A tryptophan on a loop of the target, a short chain dehydrogenase from Ustilaginomycotina, marks the site where this 68-residue minibinder sits, with two of its four helices meeting the ring. Every structure here comes from a prediction model, and every effect on binding from its assessment of the interface, so nothing is measured.

Target sequence: MAPNVAIIQGTGSGIGAQVAKQYLSRTGLQVVALSRDASRAKDAILSGDSSLDASRLHTISLDISSEDSYHSAAQEISSRFGDACLKTLWNINGILNAEKNLSQISLEQLQHTFAVNTFSHLLGFKHFVPLIPRGAEAKKIQEGKAENAAEGVLPGDLSVIASLSARVGSIGDNQKGGWYSYRASKAALNQLIKTLSKELELRSVPAISVGLHPGTVRSQLSKDFTGGEGSDKPLDKSKGQFEASEAAKNLVDVVSGLKKADNGTFRDYKNDVIPW

Starting binder: SGGDVDEESLKEFLSQLTPEQKAIFEEAFDEEGDSDFPMVLLAFLQELEKRGDPDVEELWERVNKLKF

The predicted pose of the binder on its target:
């Protein structure tokens, strides 16, 4: 059968939950939401929108510090949806552990930053990328002969692996310094995204690997920020400022237009290429 | 995501800022909008240091209470 599953790792975040919501509302995909707390993720994704088809949402607990939990999640997905089910994988995990300068680097915090921002994405690749169609099913997809449950939202001839990186992980764009472990963890992620793109190409897998930068994401805070009297300054989309729902929509829209030639690129919410 | 800060933790962080600090935060947000939220924080804190803000060392530590 044609691949019909979206897997989203990191649905405990606003962007991750909103990406899951985008695929539920805009496609016929089965949506697998991975998070530490499956029930909370389900509530966040479905929150206040009775029009969403809850029967297509599948929440699975995932502990990024346990490779056994990745293996178990992959087995549950394959037993339920088949070994060739993956249409898109989103890896969204990310944190900031603050370091002002060299003296504030803590090995423990550094290890934690890399575990979340870098290693969890790689474990996502290791355990879920094998669910992309191969053999005869891959040939049908590459020839445009497979059904697309995500018509108009995902390319019909490809599975898409999207990893949320950050512009500050670009070595070429680094002007301000700071945030040693954050910048390093995102630059390392960029290398993993690129390296996966080359493996997909070498093995003729009908898939692409891309890095995405969502812009600056926060809630609208003008009322709370000012105590109800100060500046009522709205988020400014022209400056890359978004609520999580808009950021997710922008990224899903970027992904919807990607082609084979875009494999191994790093792109922002406007679909502009960011240097590695 | 690293650029997607938790709303409740952000509200708590911002609620403890002085009006002057809030204004500087908003300017950093406008200047770094094409980057990510950690970059906004960096610009904010670097500007406070440049101005000699007496709270800046505490604010550097408080950033780690933000949830992403």

That tryptophan is W179, and binder residues P38, L42 and W60 gather around it. The binder's N-terminal tail reaches in beside target G14, I15 and V217, while helices 1 and 2 lie along the target stretch from T216 to Q241. Binder D34 and D36, in the loop after helix 2, make polar contacts with target R167 and Y182. Each design makes replacements in the parent, meaning the best binder so far.

The first replacement is V63F, in helix 4, where the valine rests against target A98. It ranks far lower than the parent. The model can no longer place the binder with confidence, so there are no new contacts to read, but a phenyl ring may be too large for the space beside that loop.

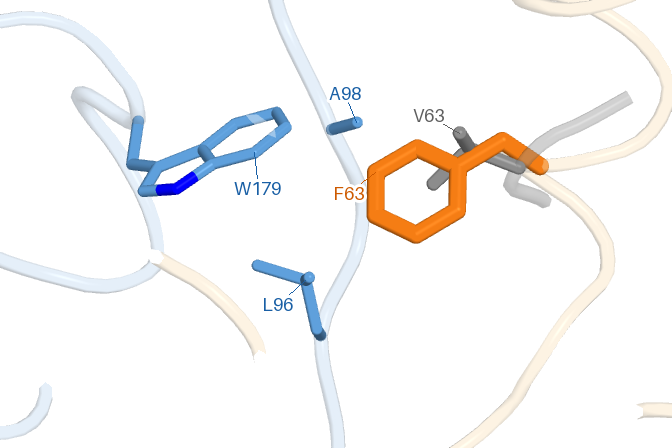
V63F near target L96, A98 and W179, with the old side chain gray, the new one orange and target residues blue. Each close-up shows one of several predicted models, with close polar atoms joined by dashes; the description keeps to bonds found in a majority of the models.

K22F/N64W changes a helix 2 lysine with no consistent target contact and a helix 4 asparagine that hydrogen-bonds to the backbone of target A98. Predicted binding is much weaker, and no reliable complex forms. The indole might crowd the target loop, or the phenylalanine might disturb the binder itself; the pair cannot tell us which.

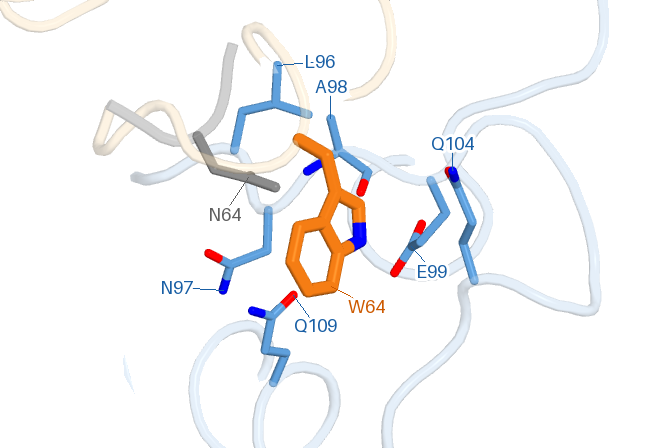
N64W beside target N97, A98, E99 and Q104.

L10F/L14Y alters helix 1, where L10 lies against target L221 and L14 only grazes it. This design outperforms the parent in silico and takes its place. F10 now touches target R218 as well as L221, and Y14 spans L221 and T226, although binder V63 loses its contact with A98. The rings probably cover surface that the leucines could not reach, with the share due to each unknown.

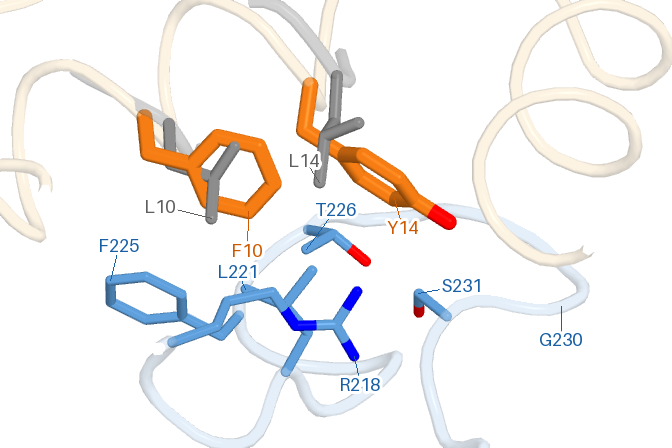
L10F and L14Y facing target R218, L221, F225 and T226.

S1G/Y14L removes that tyrosine from target L221 and T226 and also trims the first residue, a serine that touches target L164 and hydrogen-bonds through its backbone to I92 and K186. The pair is predicted to diminish binding. G1 merely brushes the target around I92, and L14 only skims L221 and F225. Binder V63 regains A98, but thinner contact at either replaced position could outweigh that.

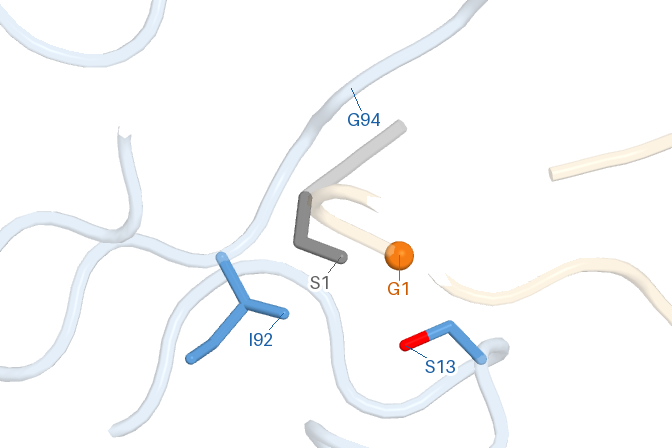
S1G near target S13, I92 and G94, with the old binder laid onto the new pose.

In helix 3, L41F replaces a leucine at the very edge of contact with target L96 and W179. It is predicted to be severely damaging, and the binder's placement becomes uncertain. Light contact need not mean spare room: the leucine may support the binder's own helical packing in a way a rigid ring cannot.

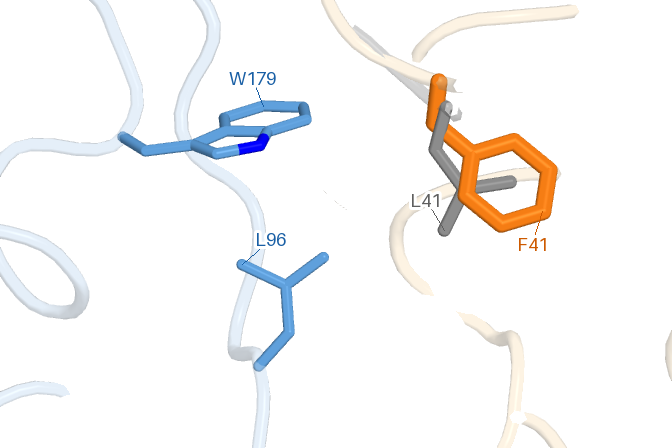
L41F next to target L96 and W179.

F68D changes the C-terminal phenylalanine, which lies on target I95 and L96. The design underperforms badly in silico. The aspartate finds no lasting partner, and the binder shifts: S1 leaves target I92, L164 and K186 for P214, and D4 picks up G94 and I95. A carboxylate suits two aliphatic side chains poorly, so the likely cause is the loss of a hydrophobic anchor.

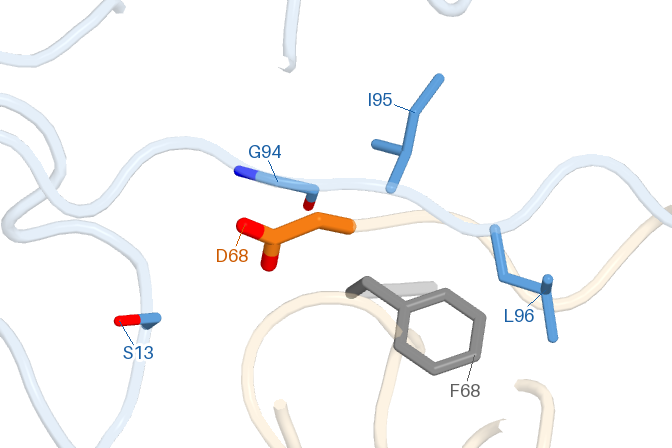
F68D with target S13, G94, I95 and L96.

F29M falls in helix 2, where the ring contacts target T216, R218, L235 and Q241 and the backbone hydrogen-bonds to Q241. The replacement is predicted to boost binding and is carried forward. Methionine keeps all of this except L235. Elsewhere, binder V5 gains contact with target R218 and binder E26 with K233, while binder D30 loses its hydrogen bond to Q241. Perhaps a long, flexible side chain fills the spot while letting its neighbours settle.

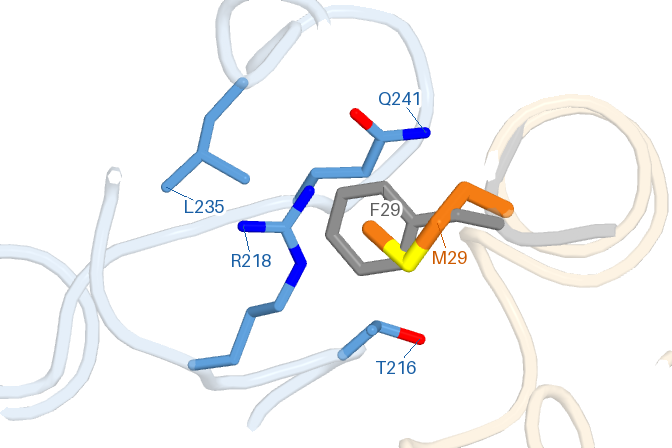
F29M among target T216, R218, L235 and Q241.

D4E lengthens a tail aspartate that nestles against target G14, I15 and V217 and hydrogen-bonds to the I15 backbone. It ranks lower than the parent. Glutamate keeps those contacts and even adds a bond to the G14 backbone, so the local picture does not explain the result. The extra methylene may nudge the rest of the binder, since V5 and D30 gain contacts while K11 and N64 lose their packing against target L221 and A98.

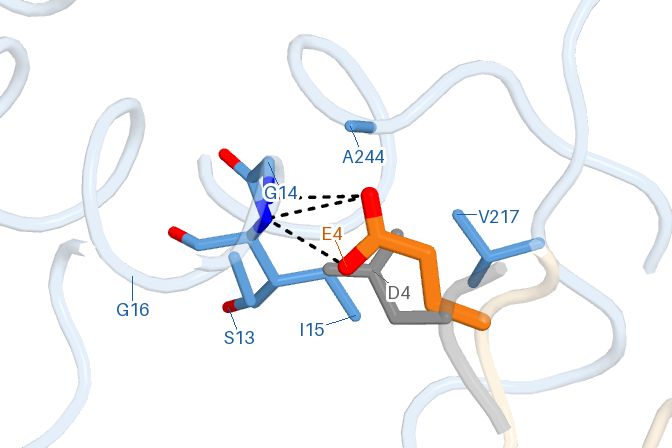
D4E beside target G14, I15 and V217.

G2M/G3M gives side chains to two tail glycines, the first lightly touching target G94, I95 and Y182, the second sharing a backbone hydrogen bond with V217. Here predicted binding is far weaker. M2 bonds to the backbone of target I92 and meets G94, while M3 gives up V217 to lie against Y182 and K186. The tail seems to rearrange to house the added bulk, at a cost its new contacts do not repay.

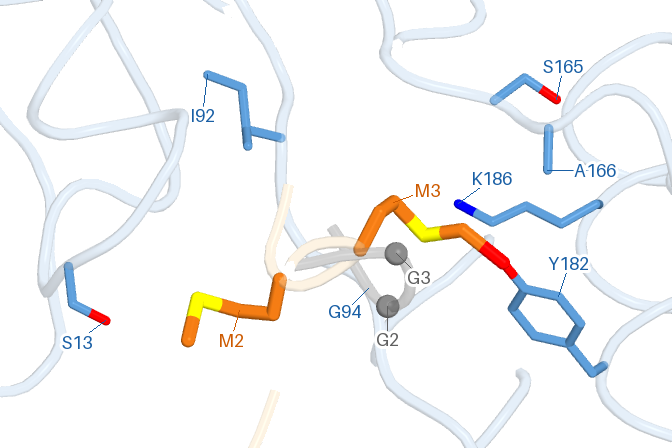
G2M and G3M near target I92, G94, Y182 and K186, with the old binder laid onto the new pose.

K11E/F68V reverses the charge of a helix 1 lysine lying along target L221 and F225, and puts valine in place of the ring on I95 and L96. The combination ranks far lower, with no trustworthy pose to inspect. A shrunken C-terminal anchor would agree with F68D, but a glutamate near target D224 could also be responsible.

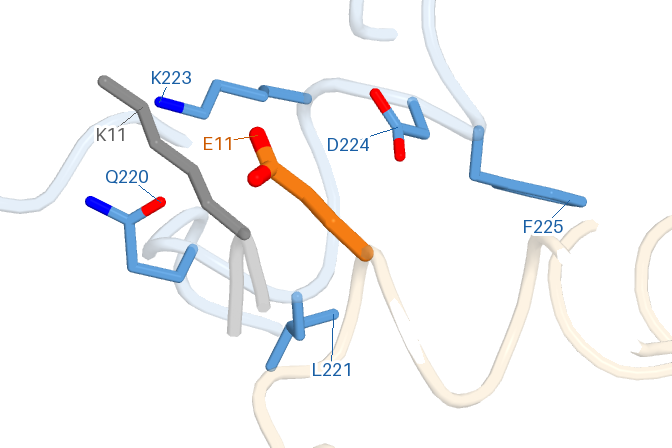
K11E near target L221, D224 and F225.

G3S/D4S changes the glycine bonded to the backbone of target V217 and the aspartate bonded to that of I15. It is predicted to be tolerated, ranking about level with the parent, which is retained. S3 keeps the V217 bond and touches target P214. S4 stays against I15 and V217 without the hydrogen bond, and binder V5 adds a backbone bond to V217. Small size may matter more here than charge.

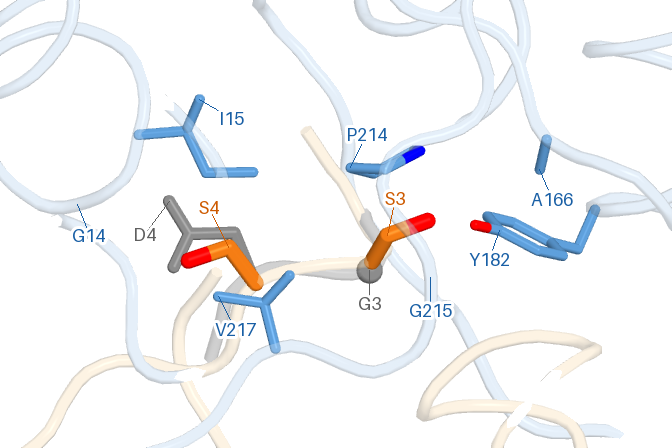
G3S and D4S with target G14, I15, P214 and V217.

D4Y/S35Y replaces the same aspartate, against target G14, I15 and V217, along with a loop serine whose backbone bonds to target H213. The two are predicted to diminish binding sharply. Y4 reaches further, to target R218 and A244, but loses the I15 hydrogen bond; Y35 keeps H213 and leans on R167. Crowding at position 4 would fit the glutamate and serine results, though either tyrosine could be at fault.

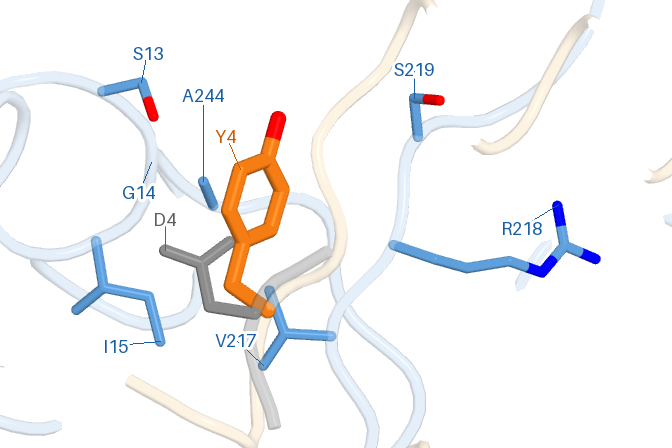
D4Y among target G14, I15, V217, R218 and A244.

M29V/M39Q exchanges two methionines, one on target T216, R218 and Q241, the other on V168 and K176. In silico, the design underperforms by a wide margin. V29 retains only Q241, and binder F37 comes off T216. Q39 keeps V168 but trades K176 for a hydrogen bond to target R183. Valine is probably too short to do what phenylalanine and methionine both do, and the polar glutamine may add a cost of its own.

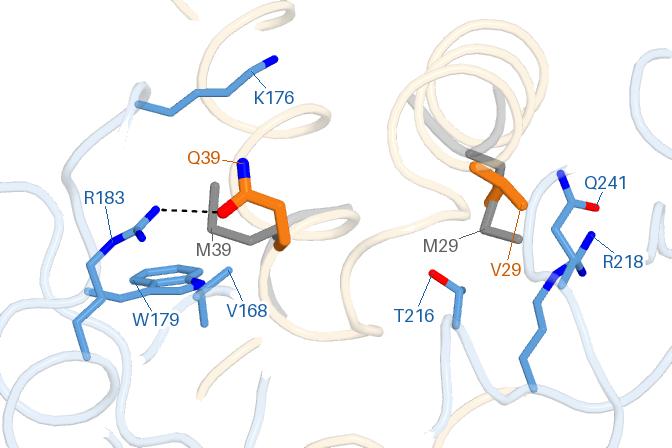
M29V and M39Q with target V168, K176, R183, T216, R218 and Q241.

N64K replaces the helix 4 asparagine that touches target A98 and hydrogen-bonds to its backbone. The change is predicted to be advantageous, and it is kept. Yet the lysine only brushes A98 and Q104, and binder S1 and G3 lose their backbone bonds to target I92 and V217, while binder D30 gains contact with K239. These contacts do not account for the improvement.

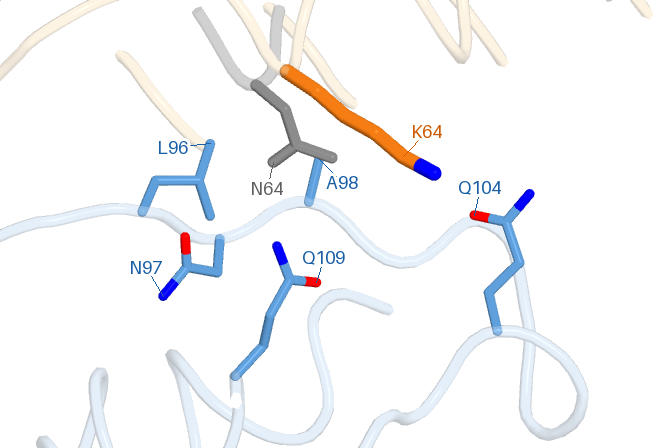
N64K near target A98, Q104 and Q109.

The best design overall is therefore L10F/L14Y/F29M/N64K, which ranks far higher than the starting binder and has a confidently predicted interface.

Final binder: SGGDVDEESFKEFYSQLTPEQKAIFEEAMDEEGDSDFPMVLLAFLQELEKRGDPDVEELWERVKKLKF

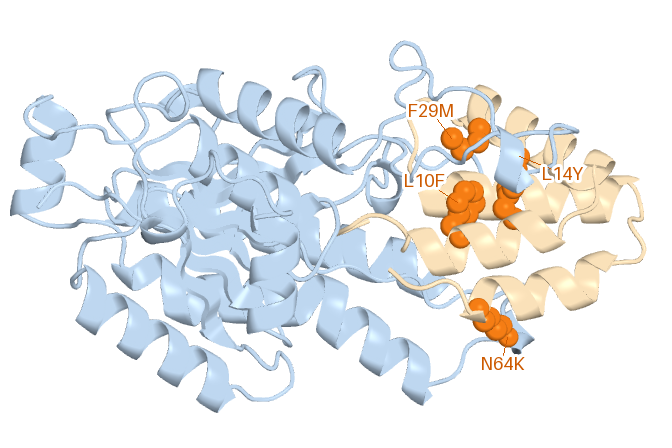
The whole final complex, target pale blue and binder pale orange, with side chains that differ from the start as orange spheres.

The predictions favor a binder that covers the target's R218, L221, F225 and T226 surface, using aromatic rings at binder positions 10 and 14, introduced only as a pair, with K11 alongside. Position 29 does best with a long, flexible hydrophobic side chain reaching target T216, R218 and Q241, and position 68 with a large hydrophobic one on I95 and L96. At position 64 lysine is preferred to asparagine, so the hydrogen bond to target A98 appears dispensable.

Other contacts persist from start to finish without being probed. Binder P38, L42 and W60 surround target W179, and binder D36 bonds to Y182. The binder's acidic E26, D30, E32 and D34 pair with target R218, K233, K176 and R167 respectively, and its E49 and E57 with K100.

The predictions disfavor phenylalanine at binder positions 41 and 63 and aspartate at 68, and, on the weaker evidence of paired replacements, bulky residues at 2, 3 and 35 or tryptophan at 64. The tail fares best when it stays small, with glycine or serine at 3 and aspartate or serine at 4, even where a larger side chain would touch more of the target.